# Reading a nanobody interface on a bacterial thioredoxin, mutation by mutation

The surface this binder covers is made of short helices and loops, with exposed aromatic and aliphatic side chains bordered by charged ones. It belongs to a thiol-disulfide isomerase/thioredoxin from the Terrabacteria group, and the sequence may be one domain of that protein. The binder is a nanobody (VHH). All structures and outcomes here are computed, and no experiment supports any statement about binding.

Target: MNTQPSDRHRLPVHGEMPSFTRATGWLNSLPLTAEGLRGKVVLVNFWTYTCINWMRQLPYLRAWAARYTNQGLVVVGVHTPEFGFEADLDNVVRAVRELKVEYPVAIDSDYATWSAFGNHYWPALYFGDADGLIRQRHFGEGKYEVSEQVIQYLLTEGGSTEVKSSGVV

Starting nanobody: EVQLVESGGGLVQPGGSLRLSCAASGYDISENPVGWYRQAPGKGREFVAAIAYNDMTFYADSVKGRFTISRDNSKNTVYLQMNSLRAEDTAVYYCAAKSESGRGSEYWGQGTQVTVSS

This is the structural model for those sequences.
């Protein structure tokens, strides 16, 4: 394609991002509040540790957390069980350790956070801007270049001047 | 539809061994987890072990080091090798998979009885 389309597209608003006040526990972090997250780009990941589609997504989540946290990204894993044994907190703690999930994890064994987001999928990504608005949603694995471009866009929109490009698709 | 058939239960002396099988149909164990649970009479269901897509395994503390979960993807079957059995391991053992009809639900097989005589 030899045309030069506009590189500045305003992402739509899909609504306010729900808070995490209904999480029943937290790993790797103190509880995160909506107020504490204002000014940050928030990438919310619904996951369960036995989901192979999420396991394939994990290296990208880890890399994005590592690359963009100092530029204002917060990755929040919301662990919502698909099977009963996944709700056992000891199993979640072991999975977080063994899979080296180092970003904050909210425990959602009662589905309260899942329901507040209206989520229906494992894995799922919700991209919140600095004003707490959902600007993008992605369901399932894949499309990682697009998702990273969304992260970079939202960080730039929020005032970061040090956002690094991962490449152009 | 998902069907799970447990087998391999029986009566065994303390310190003995049993191997349970969970044959699955309508459920691809190579990409979906299978859990083992047990239930003694009058008690709640207790997690025992689970195996996931990359042979990642999980065990209850009460069975760690004594039980080994494994699978044979070519037979779509999950195994629970139970060694050093104790009286407190006496229970009906169930394998579990997700229900086709509900999120967050589990399907249970009919169960297989394990009895460790004291």
């Amino acid at each position: 394609m030899n045309t030069q389309p506009s590189d500045r597209h305003r992402l739509p608003v899909h609504g306010e991002m729900p808070s995490f006040t209904r999480a029943t526990g937290w790993l790797n972090s103190l509880p995160l509040t909506a107020e504490g997250l204002r000014g940050k780009v928030v990438l919310v990941n619904f996951w369960t540790y036995t989901c192979i589609n999420w396991m394939r997504q994990l290296p990208y989540l880890r890399a994005w957390a590592a690359r963009y946290t100092n530029q204002g990204l917060v990755v929040v894993g919301v662990h919502t069980p698909e099977f009963g044994f996944e709700a056992d907190l000891d199993n979640v703690v072991r999975a977080v350790r063994e899979l080296k999930v180092e970003y904050p994890v909210a425990i959602d064994s009662d589905y309260a956070t899942w329901s507040a987001f209206g989520n229906h999928y494992w894995p799922a990504l919700y991209f919140g801007d600095a004003d707490g608005l959902i600007r993008q949603r992605h369901f399932g694995e894949g499309k990682y270049e697009v998702s990273e471009q969304v992260i970079q866009y939202l960080l730039t929109e929020g005032g970061s001047t040090e956002v690094k490009s991962s490449g152009v698709v | 539809e998902v069907q799970l058939v447990e087998s391999g239960g029986g009566l065994v002396q303390p310190g003995g061994s049993l191997r349970l099988s969970c044959a699955a149909s309508g459920y691809d164990i190579s990409e979906n987890p299978v859990g083992w649970y047990r239930q003694a009479p009058g008690k709640g269901r207790e997690f025992v072990a689970a195996i996931a897509y990359n042979d990642m395994t999980f065990y209850a503390d009460s069975v760690k080091g004594r039980f080994t979960i494994s699978r044979d993807n070519s037979k779509n079957t999950v195994y629970l090798q139970m060694n050093s059995l104790r009286a407190e391991d006496t229970a009906v053992y169930y394998c579990a998979a997700k229900s086709e009809s509900g999120r967050g639900s589990e399907y249970w097989g009919q169960g297989t009885q394990v009895t460790v005589s004291s």

Numbering runs sequentially along each chain and follows no antibody scheme.

At the start, the binder's CDR2 lies against the target stretch from Tyr49 to Met55. The target's Phe83 meets CDR1 and CDR3, while its Phe85 meets the binder's framework Phe47 and CDR2 Ala50. Salt bridges join binder Glu31 to target Arg56, and binder Lys98 to target Glu82. Each round makes one or more mutations in the parent, meaning the best design so far, and is judged against it.

## Round 1: Y53R

Q: What happens when Y53R puts arginine in place of a CDR2 tyrosine?

A: Predicted affinity decreases sharply. In the parent, Tyr53 rests against the target's Thr50, Cys51, Ile52 and Met55, while the variant yields no reliable pose. That patch is largely nonpolar and probably suits a flat ring better than a flexible, charged chain.

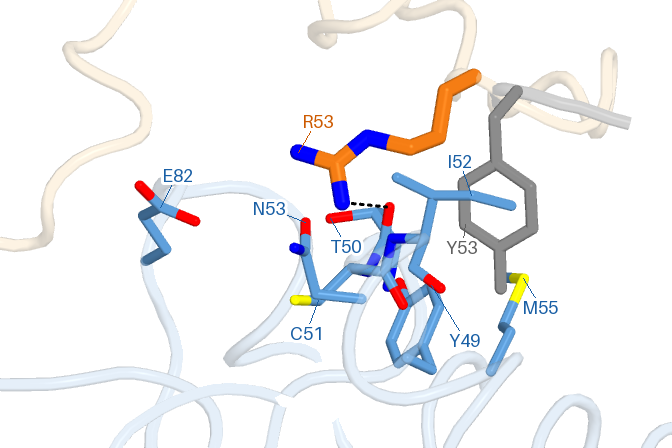
Y53R beside target Thr50, Cys51, Ile52 and Met55, with the old side chain gray, the new one orange and target residues blue. These views use one predicted model apiece and draw its polar contacts as dashes; only those that persist from model to model count as bonds in the text.

## Round 2: A97E and G104T

Q: How does CDR3 respond to A97E together with G104T?

A: The pair is predicted to be neutral. Before and after, position 97 only grazes target Phe83, and position 104 only grazes target Glu82. Elsewhere, binder Met56 gains contact with target Ala95, while binder Glu106 loses its packing on Phe83. These shifts may offset each other, and the parent stays.

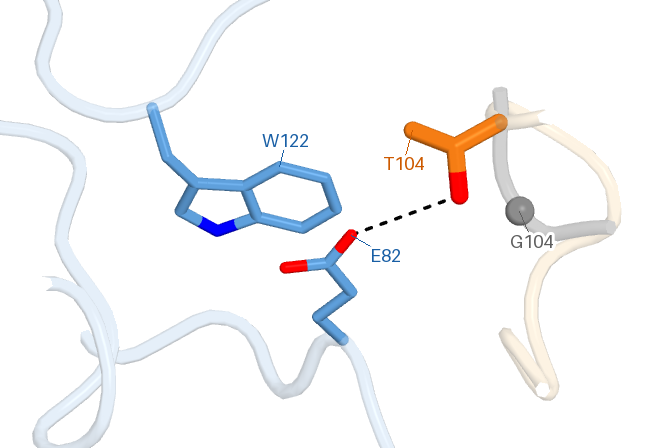
G104T near target Glu82 and Trp122, with the old binder laid onto the new pose.

## Round 3: M56H

Q: M56H trades a CDR2 methionine for histidine. What follows?

A: The variant underperforms badly in silico. Met56 just brushes target Glu98 in the parent, and with histidine the complex cannot be modelled with confidence. So light a contact does not explain the loss, though a rigid polar ring may fit poorly where a pliable chain can adjust.

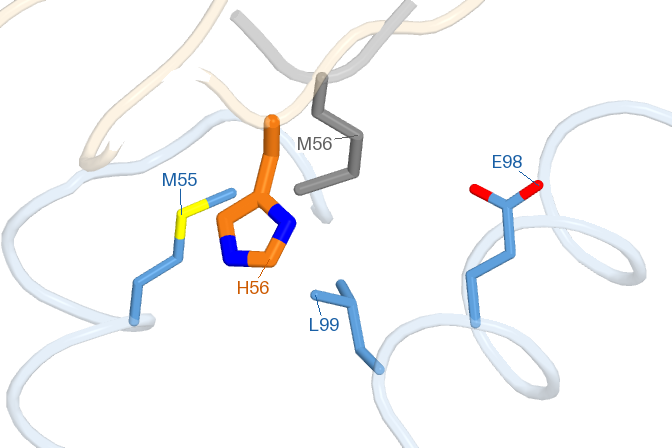
M56H near target Met55, Glu98 and Leu99.

## Round 4: Y53D

Q: What does Y53D, an acidic side chain in CDR2, do?

A: It is predicted to be strongly deleterious, and no dependable pose emerges. Aspartate is too short to cover the target's Thr50, Cys51, Ile52 and Met55 as tyrosine does, and its charge would be costly to bury. With both charge signs faring poorly, lost ring packing is a likely common cause.

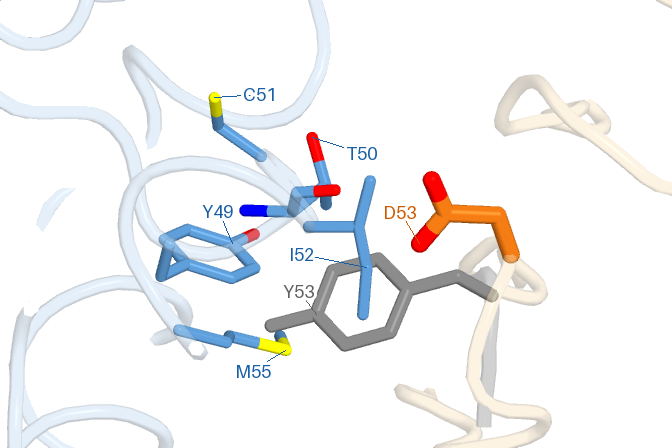
Y53D beside target Thr50, Cys51, Ile52 and Met55.

## Round 5: F58K

Q: And if F58K changes a CDR2 phenylalanine to lysine?

A: The variant is predicted to bind far more weakly. Phe58 lies against target Tyr49 and Asn91, whereas the lysine version has no trustworthy placement. The ring presumably gives Tyr49 a broad nonpolar partner that a thin, charged chain cannot replace.

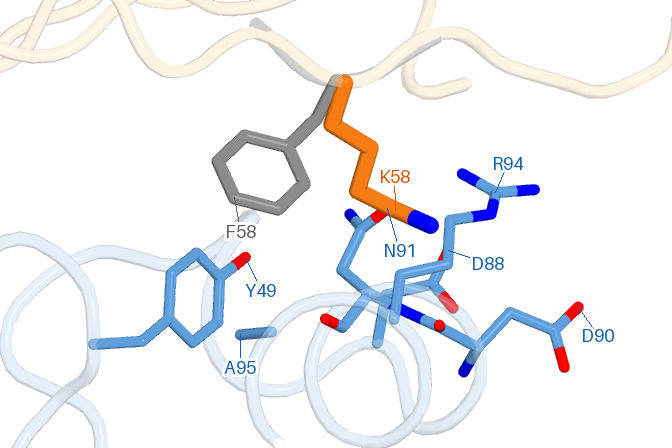
F58K near target Tyr49 and Asn91, with the variant laid onto the parent's pose.

## Round 6: P33Y and E106D

Q: What comes of combining P33Y in CDR1 with E106D in CDR3?

A: The combination is computed to be highly unfavorable. Both original residues touch target Phe83, and Pro33 also touches target Thr50. The variant's pose is uncertain. Tyrosine might crowd this spot, or the shorter aspartate might serve Phe83 poorly, but the effects cannot be separated.

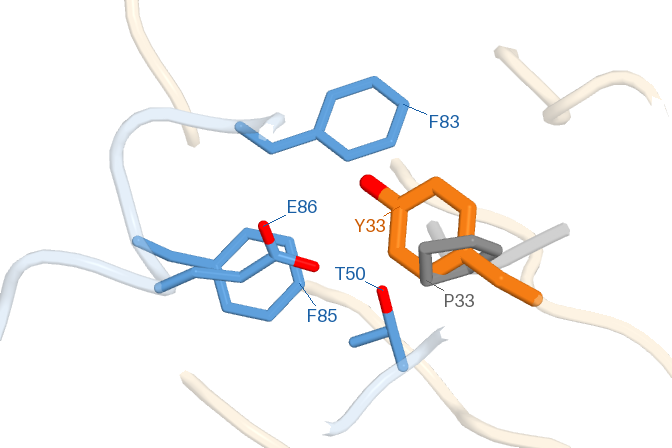
P33Y among target Thr50, Phe83, Phe85 and Glu86.

## Round 7: Y53W and D55G

Q: How does CDR2 take Y53W along with D55G?

A: Predicted affinity decreases, and the model settles on no convincing pose. Binder Asp55 has no lasting target contact, so suspicion falls on position 53, where tryptophan may be the wrong shape for the patch around target Ile52 and Met55. Glycine could also loosen the loop, however, so neither mutation alone takes the blame.

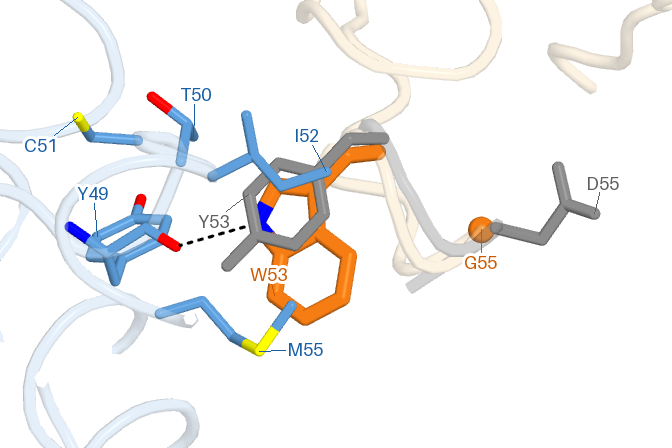
Y53W and D55G, shown with target Thr50, Cys51, Ile52 and Met55.

## Round 8: Y27V

Q: What is the effect of Y27V, which shrinks a CDR1 side chain?

A: Predicted affinity is essentially unchanged. Neither tyrosine nor valine makes steady contact with the target, which probably explains the tolerance. Binder Arg103 picks up packing against target Tyr111 and Trp122, with no net benefit, and the mutation is not kept.

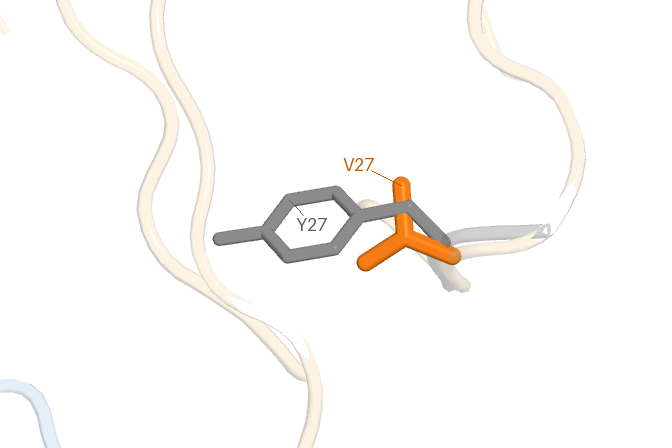
Y27V, with the old binder laid onto the new pose and no target residue close enough to draw.

## Round 9: A50V

Q: A50V adds two methyl groups at the start of CDR2. How does that go?

A: It is predicted to weaken binding greatly. Ala50 sits against target Phe85, and the valine variant cannot be placed reliably. A plausible reading is that alanine leaves just enough room for the target's ring, so a branched side chain gets in the way.

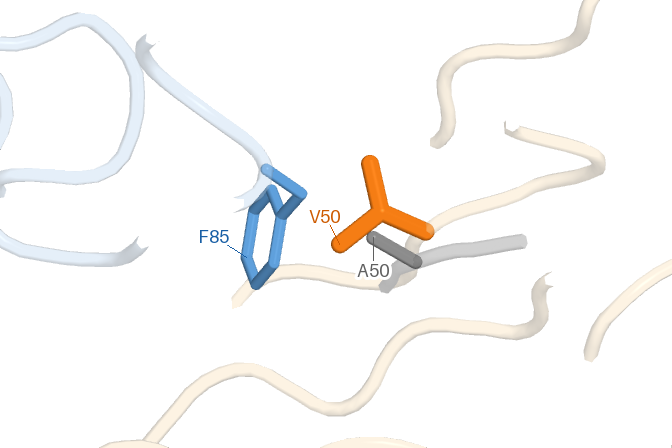
A50V next to target Phe85.

## Round 10: P33K and E106F

Q: Where do P33K in CDR1 and E106F in CDR3 leave the design?

A: It performs about like the parent in silico. Lys33 keeps proline's packing on target Thr50 and Phe83, and adds a hydrogen bond to Thr50 and salt bridges to Glu82 and Glu86. Phe106 contacts Phe83, as glutamate does. Binder Met56 also reaches target Ala95, and binder Arg103 reaches target Trp122.

The new polar bonds may only repay the cost of taking charged groups out of water. The parent is retained.

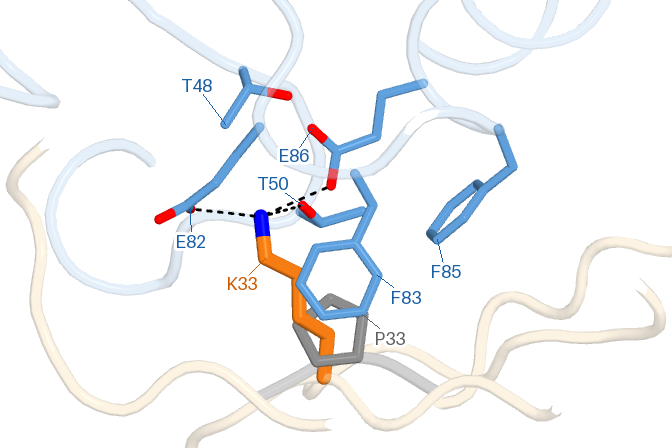
P33K with target Thr50, Glu82, Phe83 and Glu86.

## Round 11: N54H and E106P

Q: What about N54H in CDR2, paired with E106P in CDR3?

A: This variant underperforms in silico, and its binding mode is unresolved. In the parent, Asn54 has no persistent target contact, while Glu106 leans on target Phe83. Proline could bend CDR3 away from that ring, although a contribution from the histidine cannot be excluded.

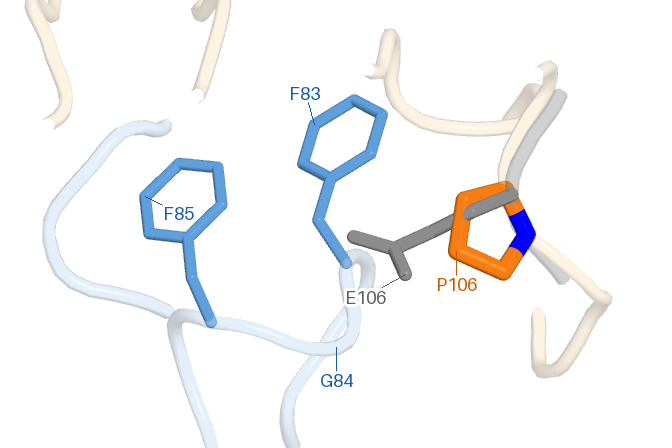
E106P near target Phe83, Gly84 and Phe85, with the variant laid onto the parent's pose.

## Round 12: P33Q and E106T

Q: How do two uncharged polar residues, from P33Q and E106T, fare?

A: Their combined effect is predicted to be neutral. Gln33 keeps the contacts with target Thr50 and Phe83, hydrogen-bonds to Thr50 and extends to Phe85, but Thr106 scarcely reaches Phe83. Binder Met56 gains target Ala95, binder Lys98 loses its packing on target Glu82, and binder Asp61 comes near the like-charged target Asp88. Gains and losses seem to cancel, so neither mutation is carried forward.

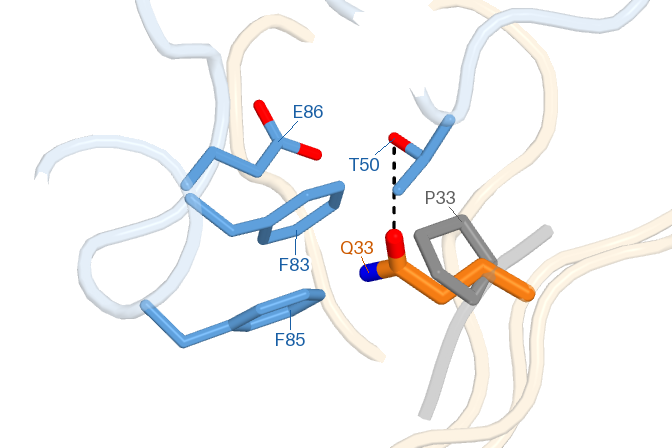
P33Q beside target Thr50, Phe83 and Phe85.

## Round 13: Y27R and Y53H

Q: Y27R and Y53H replace tyrosines in CDR1 and CDR2. What is the result?

A: Predicted affinity decreases steeply, and no credible pose remains. Tyr27 has no steady target contact and tolerates valine, so Y53H is the likelier cause, though it is not isolated. Histidine is smaller and more polar than tyrosine and may cover target Ile52 and Met55 poorly.

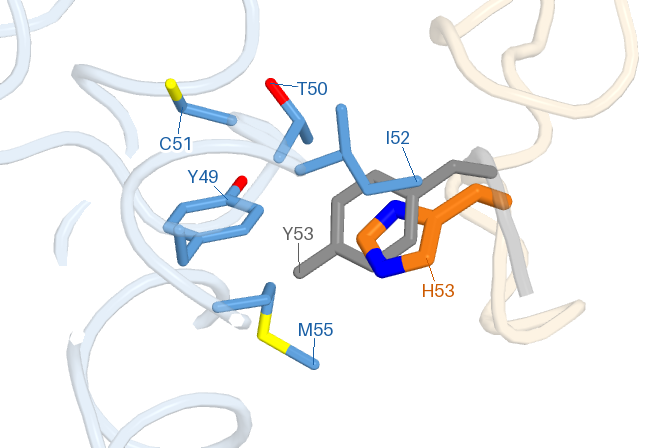
Y53H beside target Thr50, Cys51, Ile52 and Met55.

## Round 14: G104W

Q: What happens when G104W swaps a CDR3 glycine for tryptophan?

A: The mutation is computed to be unfavorable. Gly104 makes only glancing contact with target Glu82, and the tryptophan variant has no well-defined pose. Since threonine is tolerated here in round 2, the trouble is probably the bulk of the indole more than the loss of glycine.

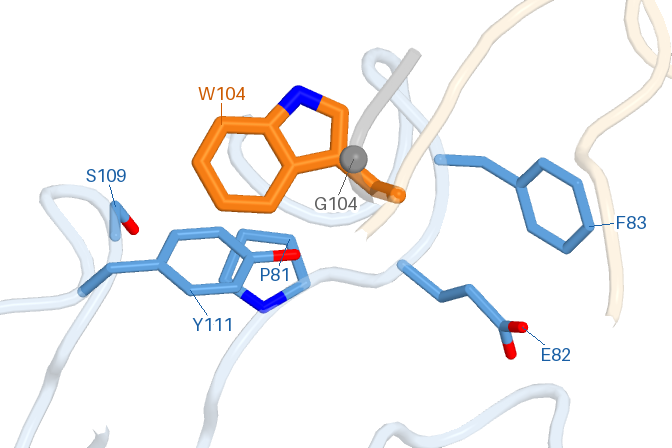
G104W near target Glu82, Phe83 and Tyr111, with the variant laid onto the parent's pose.

## Round 15: S101N and G104N

Q: How does the design respond to two CDR3 asparagines, S101N and G104N?

A: It outperforms the parent in silico, and both mutations are carried forward. Like the serine before it, Asn101 has no steady target contact. Asn104 lightly touches target Glu82, as glycine does, and now Tyr111 too. These faint contacts do not account for the gain. The asparagines may favor a useful loop shape, but neither can be credited alone.

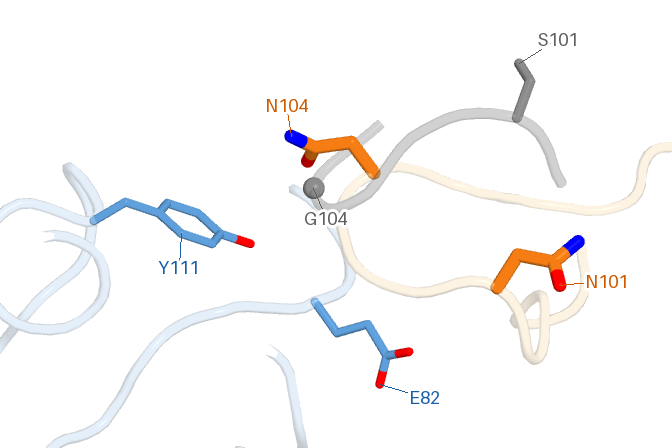
G104N and S101N, shown with target Glu82 and Tyr111.

## Round 16: E106W

Q: With the asparagines in place, what does E106W do in CDR3?

A: The variant is predicted to bind much more tightly and becomes the parent. Glu106 contacts only target Phe83, whereas Trp106 spans Phe83 and Phe85. The gain comes even though binder Lys98 loses its packing on target Glu82.

A broad indole probably suits this hydrophobic pair better than a carboxylate does. Reach may matter as well as aromaticity: Phe106 in round 10 meets only Phe83 and brings no net gain, albeit alongside P33K and without the asparagines.

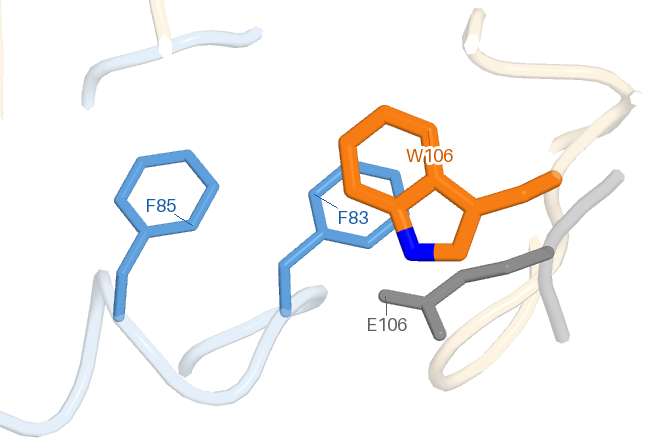
E106W against target Phe83 and Phe85.

## Round 17: K98F and G102D

Q: What follows from making K98F and G102D in CDR3?

A: Together they are predicted to be severely deleterious, and the parent stands. There, Lys98 forms a salt bridge with target Glu82 and lies against Phe83, while the Gly102 backbone hydrogen-bonds to Glu82. The variant gives no reliable pose. Removing a positive charge and adding a negative one near this glutamate is a likely cause, though each mutation's share is unknown.

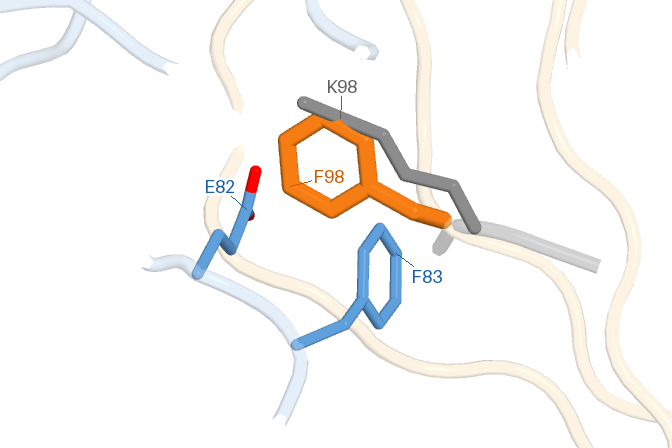
K98F beside target Glu82 and Phe83.

## The resulting design

The best design is that of round 16, which carries S101N, G104N and E106W and far outperforms the starting nanobody in silico.

Final nanobody: EVQLVESGGGLVQPGGSLRLSCAASGYDISENPVGWYRQAPGKGREFVAAIAYNDMTFYADSVKGRFTISRDNSKNTVYLQMNSLRAEDTAVYYCAAKSENGRNSWYWGQGTQVTVSS

Its interface is modelled with confidence, and here the asparagines do have partners. Binder Asn101 lies against target Trp122 and hydrogen-bonds to its backbone. Binder Asn104 hydrogen-bonds to the backbone of target Gly84 and makes a backbone-to-backbone bond with Glu82. In CDR2, Met56, Thr57 and Phe58 engage the target helix around Arg94.

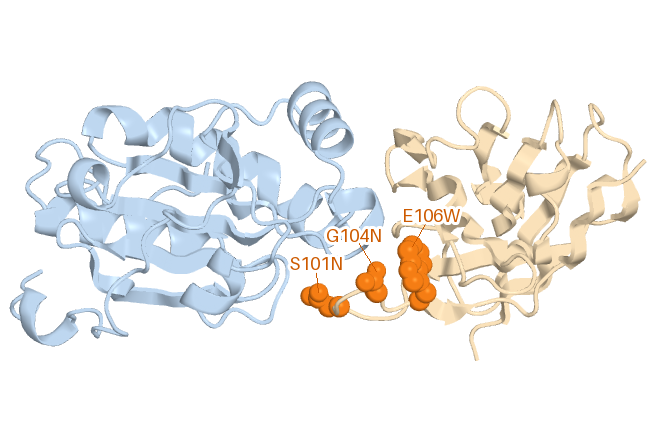
The whole final complex, with the target pale blue, the binder pale orange and side chains that differ from the start as orange spheres.

## What this target wants from a binder

The predictions favor covering the target's Phe83 and Phe85 with tryptophan at binder position 106, while keeping a small alanine at 50. They favor tyrosine at 53 for the patch from target Thr50 to Met55, phenylalanine at 58 against target Tyr49, and methionine over histidine at 56. Around target Glu82, they favor keeping Lys98 and Gly102, with asparagines at 101 and 104, each supported only as a pair.

The changes to avoid, by these predictions, are charges in place of the CDR2 aromatics, branching at 50, a bulky ring at 104 and a more negative CDR3 near Glu82. Positions 27 and 33 accept some substitutions, but the extra polar bonds from 33 bring no net predicted gain in the combinations tried.